Client: The target is the DUF1292 domain-containing protein from Clostridium: MSEKRKMTFTDENGEKVDYTILDQLLLNSKEYVVMAPVGNEQNIEIYKMLFDAKLNESLEAVESESEISMVKKAAHIS

The starting nanobody, numbered sequentially along its chain, is: EVQLVESGGGLVQAGGFLRLSCELRGSISGSNTVAWFRQAPGKEREFVAGMLGGNIYIEFVKGRFTISRDNAKSTVYLQMSSLKPEDTAIYFCARKKIPSLFFEPEYFDYWGRGTQVTVSS

Co-folded model of the target and the binder:
């Protein structure tokens, strides 16, 4: 079993947040990461990668139920 | 011209610490992604840790290694702790030309020459 990776980023309040990466996918020319908070792996969240005009990376939570369902099906999660 | 210069490797006893440095020389248009990889004798290069733009870090969940960046010095660090003999490898830093969330070696375009880390038991 390969060791899981975690992603760490800073929230709006300046607090460090850690997520376990469960899967990474390319769908419809968009990159998605499926992840869950460290210590609460049942709470799956989906983020998509965005780029600003200078091509800096950022992550945006996917909140559309249809987009979530599409990504979950592709990653073989219920 | 893009160059990556690693330093900080060496011989250390198991349980020890090292901090590797990757000096980023030159600029590229696009991705600010930097990652550390390692390659032990007879093995393929494997991902160790990565940093995206916006200070997004990717590390192993129970990892003993932490990536950080000092933009003023144009340097990325790999802090290695609780070192084990199986961590013995050449450690490389690498950069992407095009931004991506994928950290397989084929997504990286610029590589340093590497720095040797040897962990004795």

Consultant: Every structure and binding outcome here comes from prediction, not measurement.

Client: The first step is I58G+E59S, in the binder's CDR2. What happens?

Consultant: The modelled interaction gets weaker. Ile58 rests against target Arg5, Met7 and Ile21, while Glu59 pairs its backbone with target Lys6. The variant has no reliable pose. Glycine probably gives up useful packing, but the two mutations' effects cannot be separated. The starting sequence remains the working design.

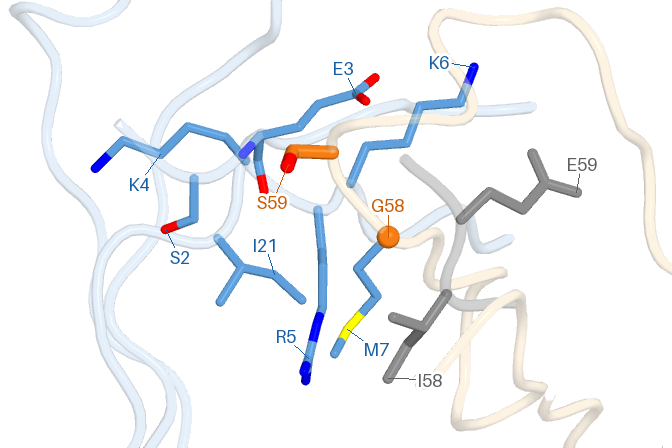
I58G+E59S laid onto the earlier pose, with old side chains gray, new ones orange, and target residues, including Arg5, Lys6, Met7 and Ile21, blue. In every panel, a dashed line is a polar contact in that particular model; the text follows the consensus of the predictions, so the two can differ.

Client: What about I58Y on its own?

Consultant: It is predicted to weaken binding. Tyrosine's contacts are uncertain, but its ring may be too bulky for the space isoleucine fills beside target Met7 and Ile21.

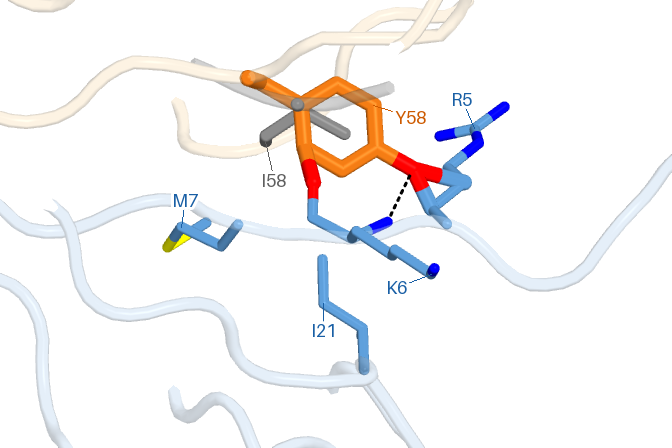
I58Y beside target Arg5, Lys6, Met7 and Ile21.

Client: And E59Y+S100M, spanning CDR2 and CDR3?

Consultant: Predicted binding weakens, and the binder cannot be placed with confidence. Methionine lacks the hydroxyl that lets Ser100 hydrogen-bond to target Glu31. Tyrosine could in principle keep Glu59's backbone bond to target Lys6, though either mutation may be responsible.

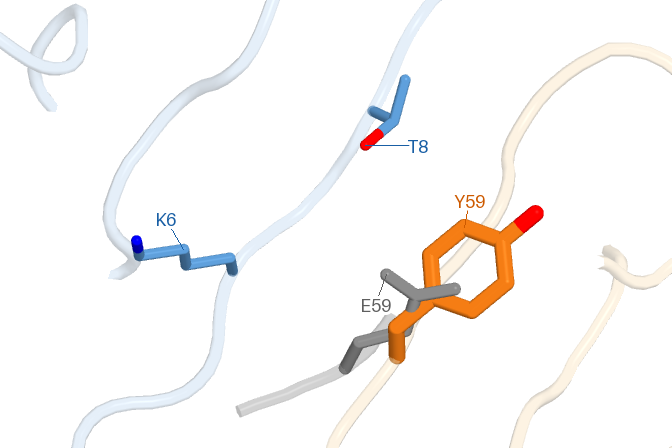
E59Y with target Lys6 and Thr8.

Client: How does G53F+I58E, both in CDR2, fare?

Consultant: The modelled interaction gets much weaker, with no dependable pose. Gly53 bonds through its backbone to target Glu57, an approach that a large ring might obstruct. Glu58 would also put a charge beside the target's nonpolar Met7 and Ile21.

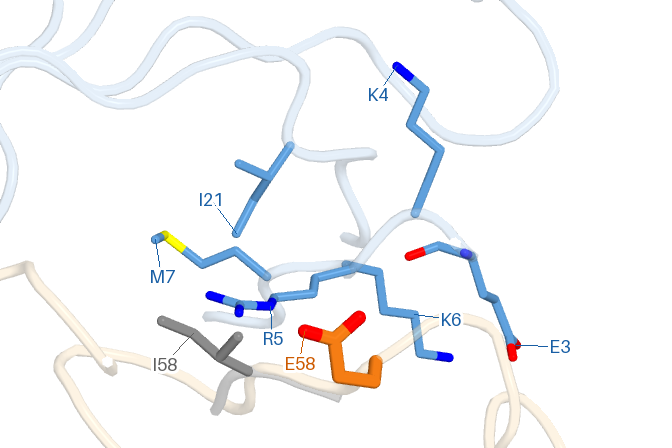
I58E laid onto the earlier pose, near target Arg5, Met7 and Ile21.

Client: What does I56N do in that same loop?

Consultant: It weakens the computed interaction. Ile56 lies against target Met7 and Leu59, both hydrophobic. The new contacts are unclear, but a polar amide is probably a poor partner for that patch.

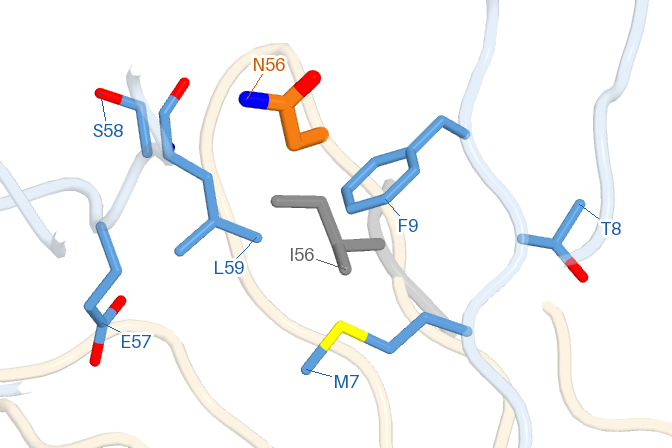
I56N among target Met7, Phe9, Glu57 and Leu59.

Client: Suppose CDR2 takes L52D+I56Y.

Consultant: That pair is predicted to weaken binding, and it leaves the pose unsettled. Leu52 leans on target Glu57, so aspartate could bring like charges together. Tyrosine may also crowd the site Ile56 occupies by target Met7 and Leu59.

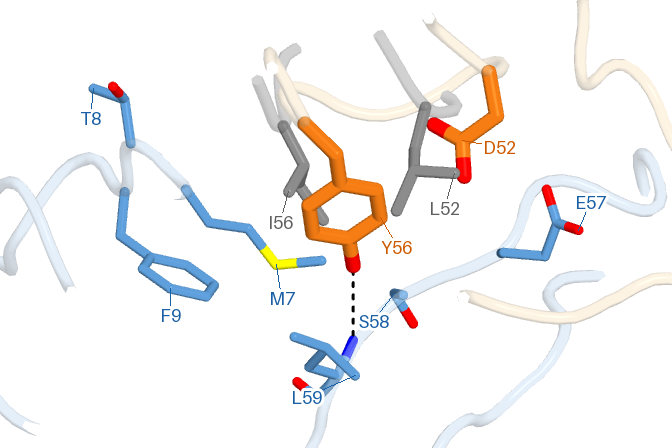
L52D+I56Y with target Met7, Glu57 and Leu59.

Client: Next is I58A+F102M, in CDR2 and CDR3.

Consultant: Expect much weaker binding. Alanine trims away most of Ile58's packing surface, and methionine replaces the ring that Phe102 lays against target Gln24, Leu25 and Glu31. No trustworthy pose emerges, so loosened packing at either site is only an inference.

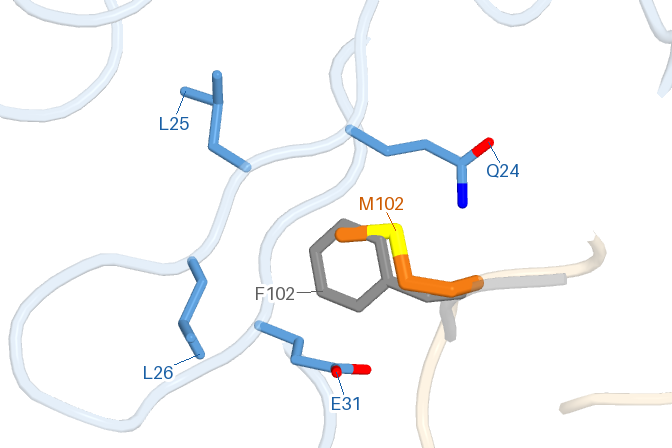
F102M beside target Gln24, Leu25, Leu26 and Glu31.

Client: What comes of I56L?

Consultant: The modelled interaction gets weaker, and the binder's placement is uncertain. Leucine matches isoleucine in size and greasiness but branches farther from the backbone. Together with I56N, this suggests that shape matters as well as hydrophobicity beside target Met7 and Leu59. The working design is still the starting sequence.

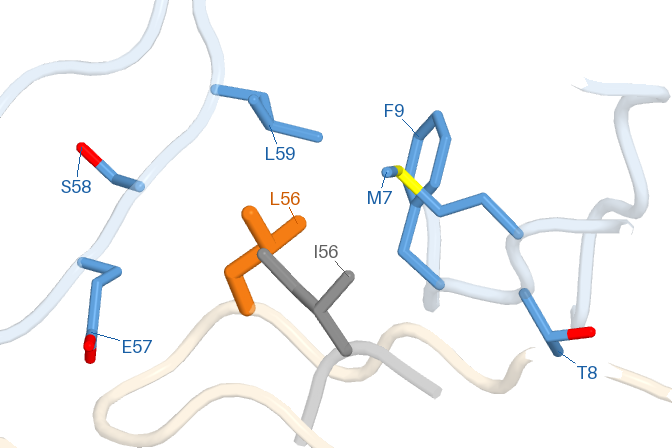
I56L laid onto the earlier pose, near target Met7, Phe9 and Leu59.

Client: And T33L, in CDR1?

Consultant: This is predicted to strengthen binding, so it enters the working design. Thr33 hydrogen-bonds to target Glu57, whereas Leu33 makes no lasting contact. Elsewhere, binder Asn55 now meets target Thr10, and binder Pro99 meets target Leu55. However, binder Ser31 loses its bond to target Glu57, and binder Tyr57 and Leu101 stop packing against target Thr8 and Leu59, respectively. The interface may be settling differently, but these contacts do not clearly explain the gain.

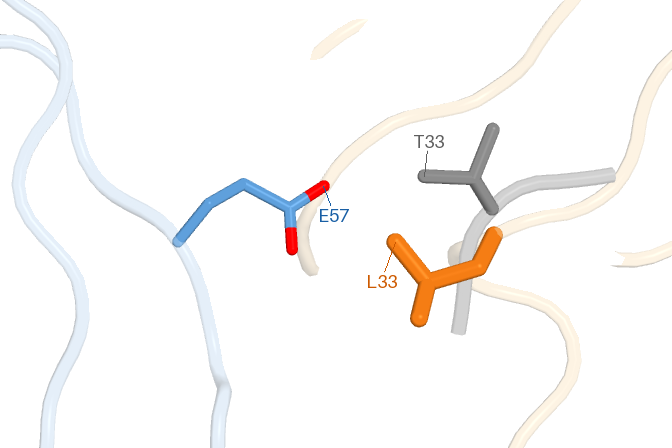
T33L with target Glu57.

Client: What is the effect of F103N, in CDR3?

Consultant: Binding is predicted to weaken, so Phe103 stays. Its ring only grazes target Arg5, and asparagine finds no stable partner on the target. The binder's framework Phe47 trades packing against target Arg5 for a backbone hydrogen bond, and binder Asn55 leaves target Thr10. Binder Ile56 and Leu101 pick up target Phe9 and Tyr32, respectively. Perhaps the ring supports the binder's own loop, since its direct contact explains little.

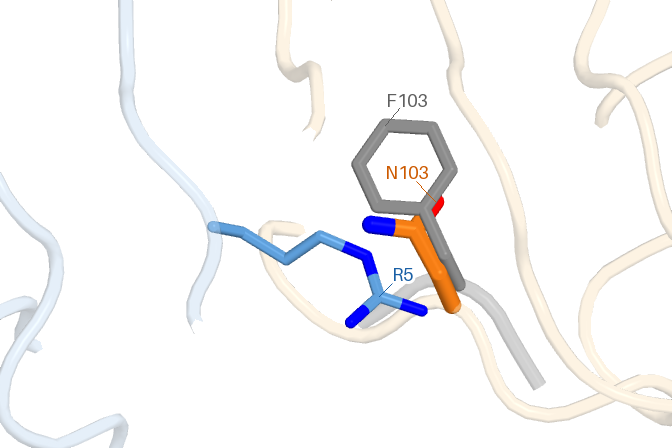
F103N near target Arg5.

Client: How about L52T+Y57Q, in CDR2?

Consultant: The modelled interaction gets stronger, and both mutations join Leu33 in the working design. By this stage Leu52 only brushes target Met49 and Glu57, while Thr52 sits against that glutamate. Gln57 keeps tyrosine's backbone pairing with target Thr8, a bond that needs no particular side chain. Binder Ser31 regains its bond to target Glu57, although the packing of binder Asn55, Pro99 and Leu101 against target Thr10, Leu55 and Val33, respectively, is lost. A small polar residue may suit the glutamate's surroundings, but neither mutation can take the credit alone.

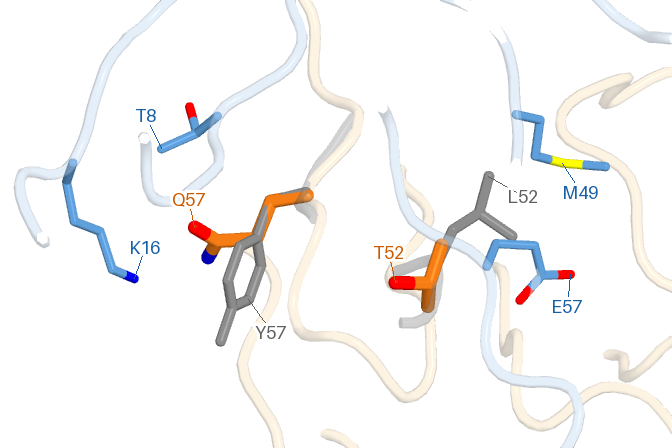
L52T+Y57Q with target Thr8, Lys16, Met49 and Glu57.

Client: Where does I56F+F103S lead?

Consultant: To a far weaker modelled interaction, without a credible pose, so neither is kept. Ile56 fits against target Met7, Ser58 and Leu59, where phenylalanine may be too large. Serine also removes the Phe103 ring near target Arg5. Both positions have already looked sensitive when mutated singly.

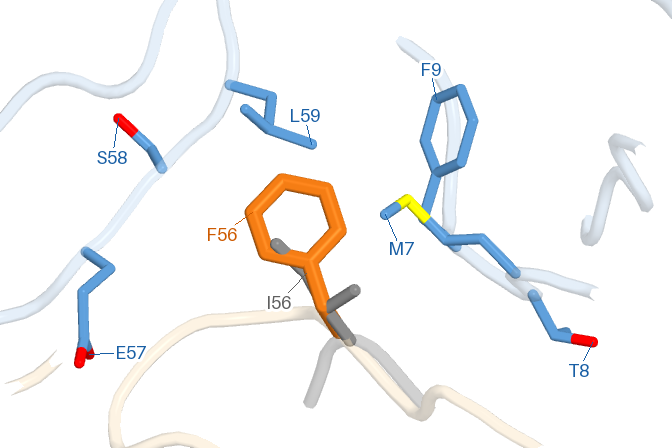
I56F among target Met7, Phe9, Ser58 and Leu59.

Client: What about L33T+I98M, in CDR1 and CDR3?

Consultant: Together they are predicted to strengthen binding, and both go into the working design. Leu33 by now rests against target Glu57, and the restored threonine makes a hydrogen bond there instead. Neither Ile98 nor Met98 contacts the target consistently. Binder Ile56 gains target Phe9, binder Pro99 regains target Leu55, and binder Ser100 bonds to target Glu31. Since T33L was favorable earlier, threonine is not simply the better residue. Its value may depend on the altered CDR2, or Met98 may help indirectly by shaping CDR3.

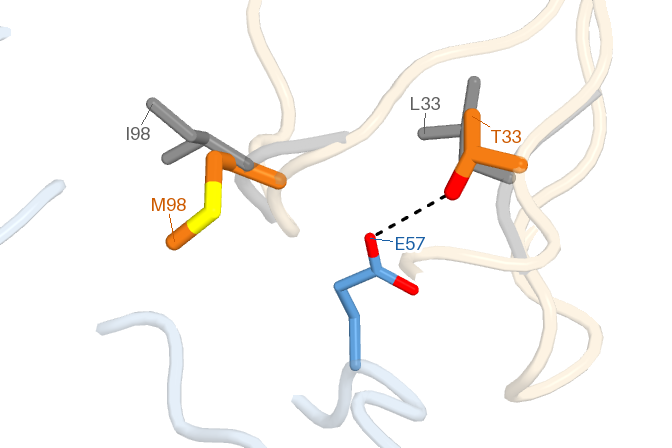
L33T+I98M with target Glu57.

Client: How does F102W compare?

Consultant: Predicted binding is about the same, so Phe102 is retained. Phenylalanine covers target Gln24, Leu25, Leu26 and Glu31, while the larger tryptophan keeps only Gln24 and Leu25. Binder Gly53 gains a backbone bond to target Glu57, as binder Leu101 loses its packing with target Glu57 and Leu59. The gain and losses may roughly cancel.

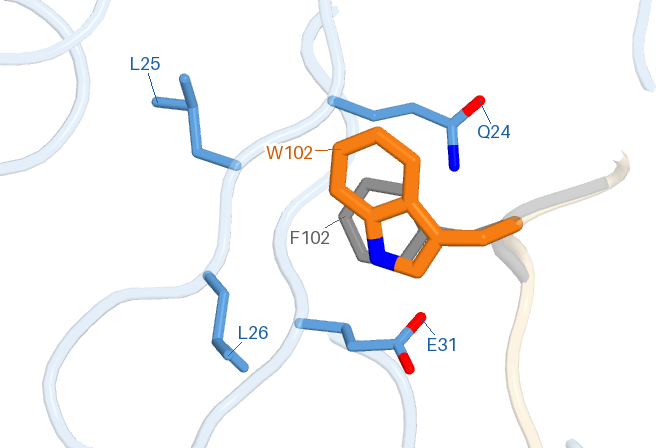
F102W beside target Gln24, Leu25, Leu26 and Glu31.

Client: And T33K+T52K, across CDR1 and CDR2?

Consultant: That is predicted to weaken binding sharply, and the working design keeps both threonines. Thr33 hydrogen-bonds to target Glu57, and Thr52 packs against it. Lysines might seem natural partners for a glutamate, but the variant has no reliable pose. Long, positive side chains may crowd the site or repel each other where short ones fit.

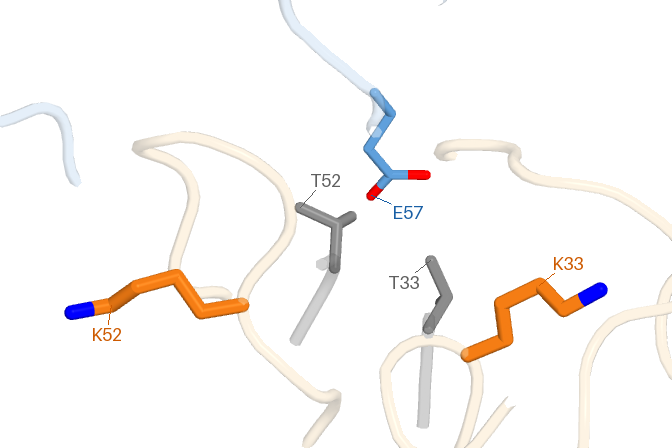
T33K+T52K around target Glu57.

Client: What happens with F102Y?

Consultant: The modelled interaction holds about level, and the mutation is not adopted. Tyrosine hydrogen-bonds to the backbone of target Gln24, Leu25 and Leu26. It still lies against target Gln24 and Glu31, but gives up phenylalanine's packing with the leucines. The new bonds may only repay that loss and the cost of taking a hydroxyl out of water.

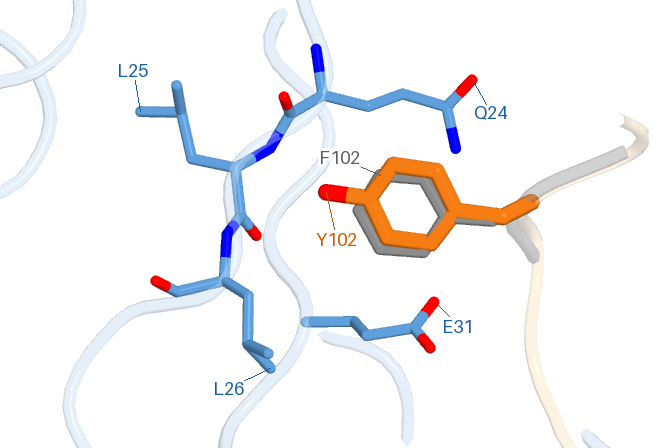
F102Y with target Gln24, Leu25, Leu26 and Glu31.

Client: And with a CDR1 mutation alongside it, N32S+F102Y?

Consultant: Predicted binding is essentially unchanged, and neither mutation is carried forward. Asn32 has only a glancing contact with target Lys54 and Asn56, and Ser32 has no persistent one, so little seems at stake there. Tyr102 again exchanges leucine packing for hydrogen bonds, here to the backbone of target Gln24 and Leu25.

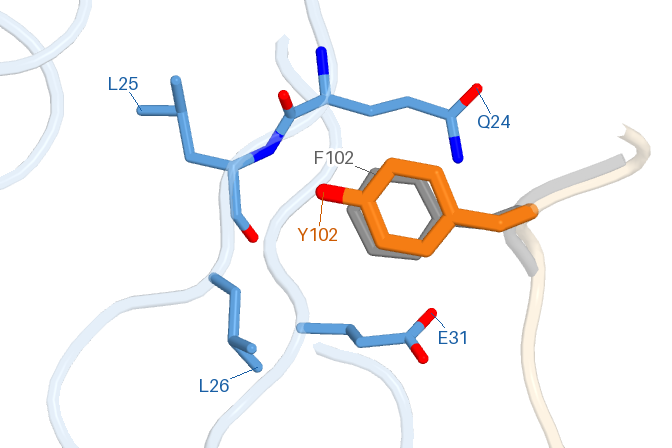
F102Y near target Gln24, Leu25, Leu26 and Glu31.

Client: Which design comes out best overall?

Consultant: The one carrying L52T+Y57Q+I98M, with position 33 back at its original threonine. Its modelled interaction is much stronger than the starting design's, and its interface is predicted with confidence. Its sequence is: EVQLVESGGGLVQAGGFLRLSCELRGSISGSNTVAWFRQAPGKEREFVAGMTGGNIQIEFVKGRFTISRDNAKSTVYLQMSSLKPEDTAIYFCARKKMPSLFFEPEYFDYWGRGTQVTVSS

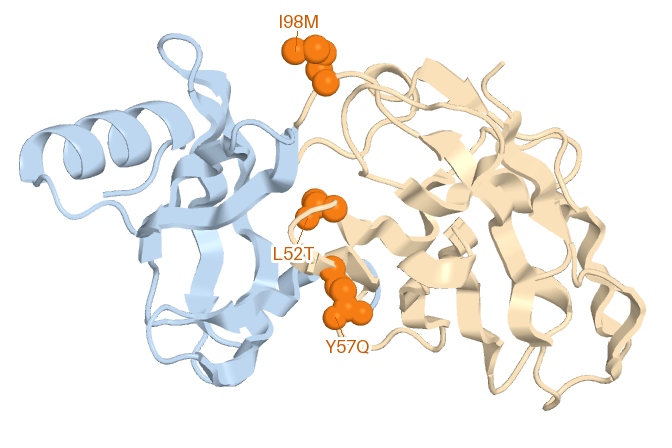
The whole final complex, with the target pale blue, the binder pale orange and the side chains of L52T+Y57Q+I98M as orange spheres.

Client: So what does this target want from a binder?

Consultant: The predictions favor backbone pairing along a target strand, with binder Gln57, Glu59 and Val61 bonding to target Thr8, Lys6 and Lys4, respectively. Position 57 keeps that pairing as either tyrosine or glutamine, and the binder's aromatic Phe47 and Phe60 lie against target Arg5. Alongside, the predictions favor isoleucine at binder positions 56 and 58, covering the hydrophobic surface around target Met7. Every variant that replaces either has weaker predicted binding, even with leucine at 56.

Around target Glu57, the favored design uses small hydroxyl-bearing residues: Ser31, Thr33 and Thr52, though the preference at 33 appears to depend on context. In the binder's CDR3, Pro99 and Leu101 supply nonpolar packing, Ser100 bonds to target Glu31, and position 102 does about equally well with phenylalanine, tyrosine or tryptophan. Binder Phe103 is worth keeping despite its scant contact.

The predictions argue against reshaping either isoleucine or placing a pair of lysines beside target Glu57. Acidic residues at binder positions 52 and 58, a bulky one at 53 and a nonaromatic one at 102 also look risky, although those appear only in combination with other mutations.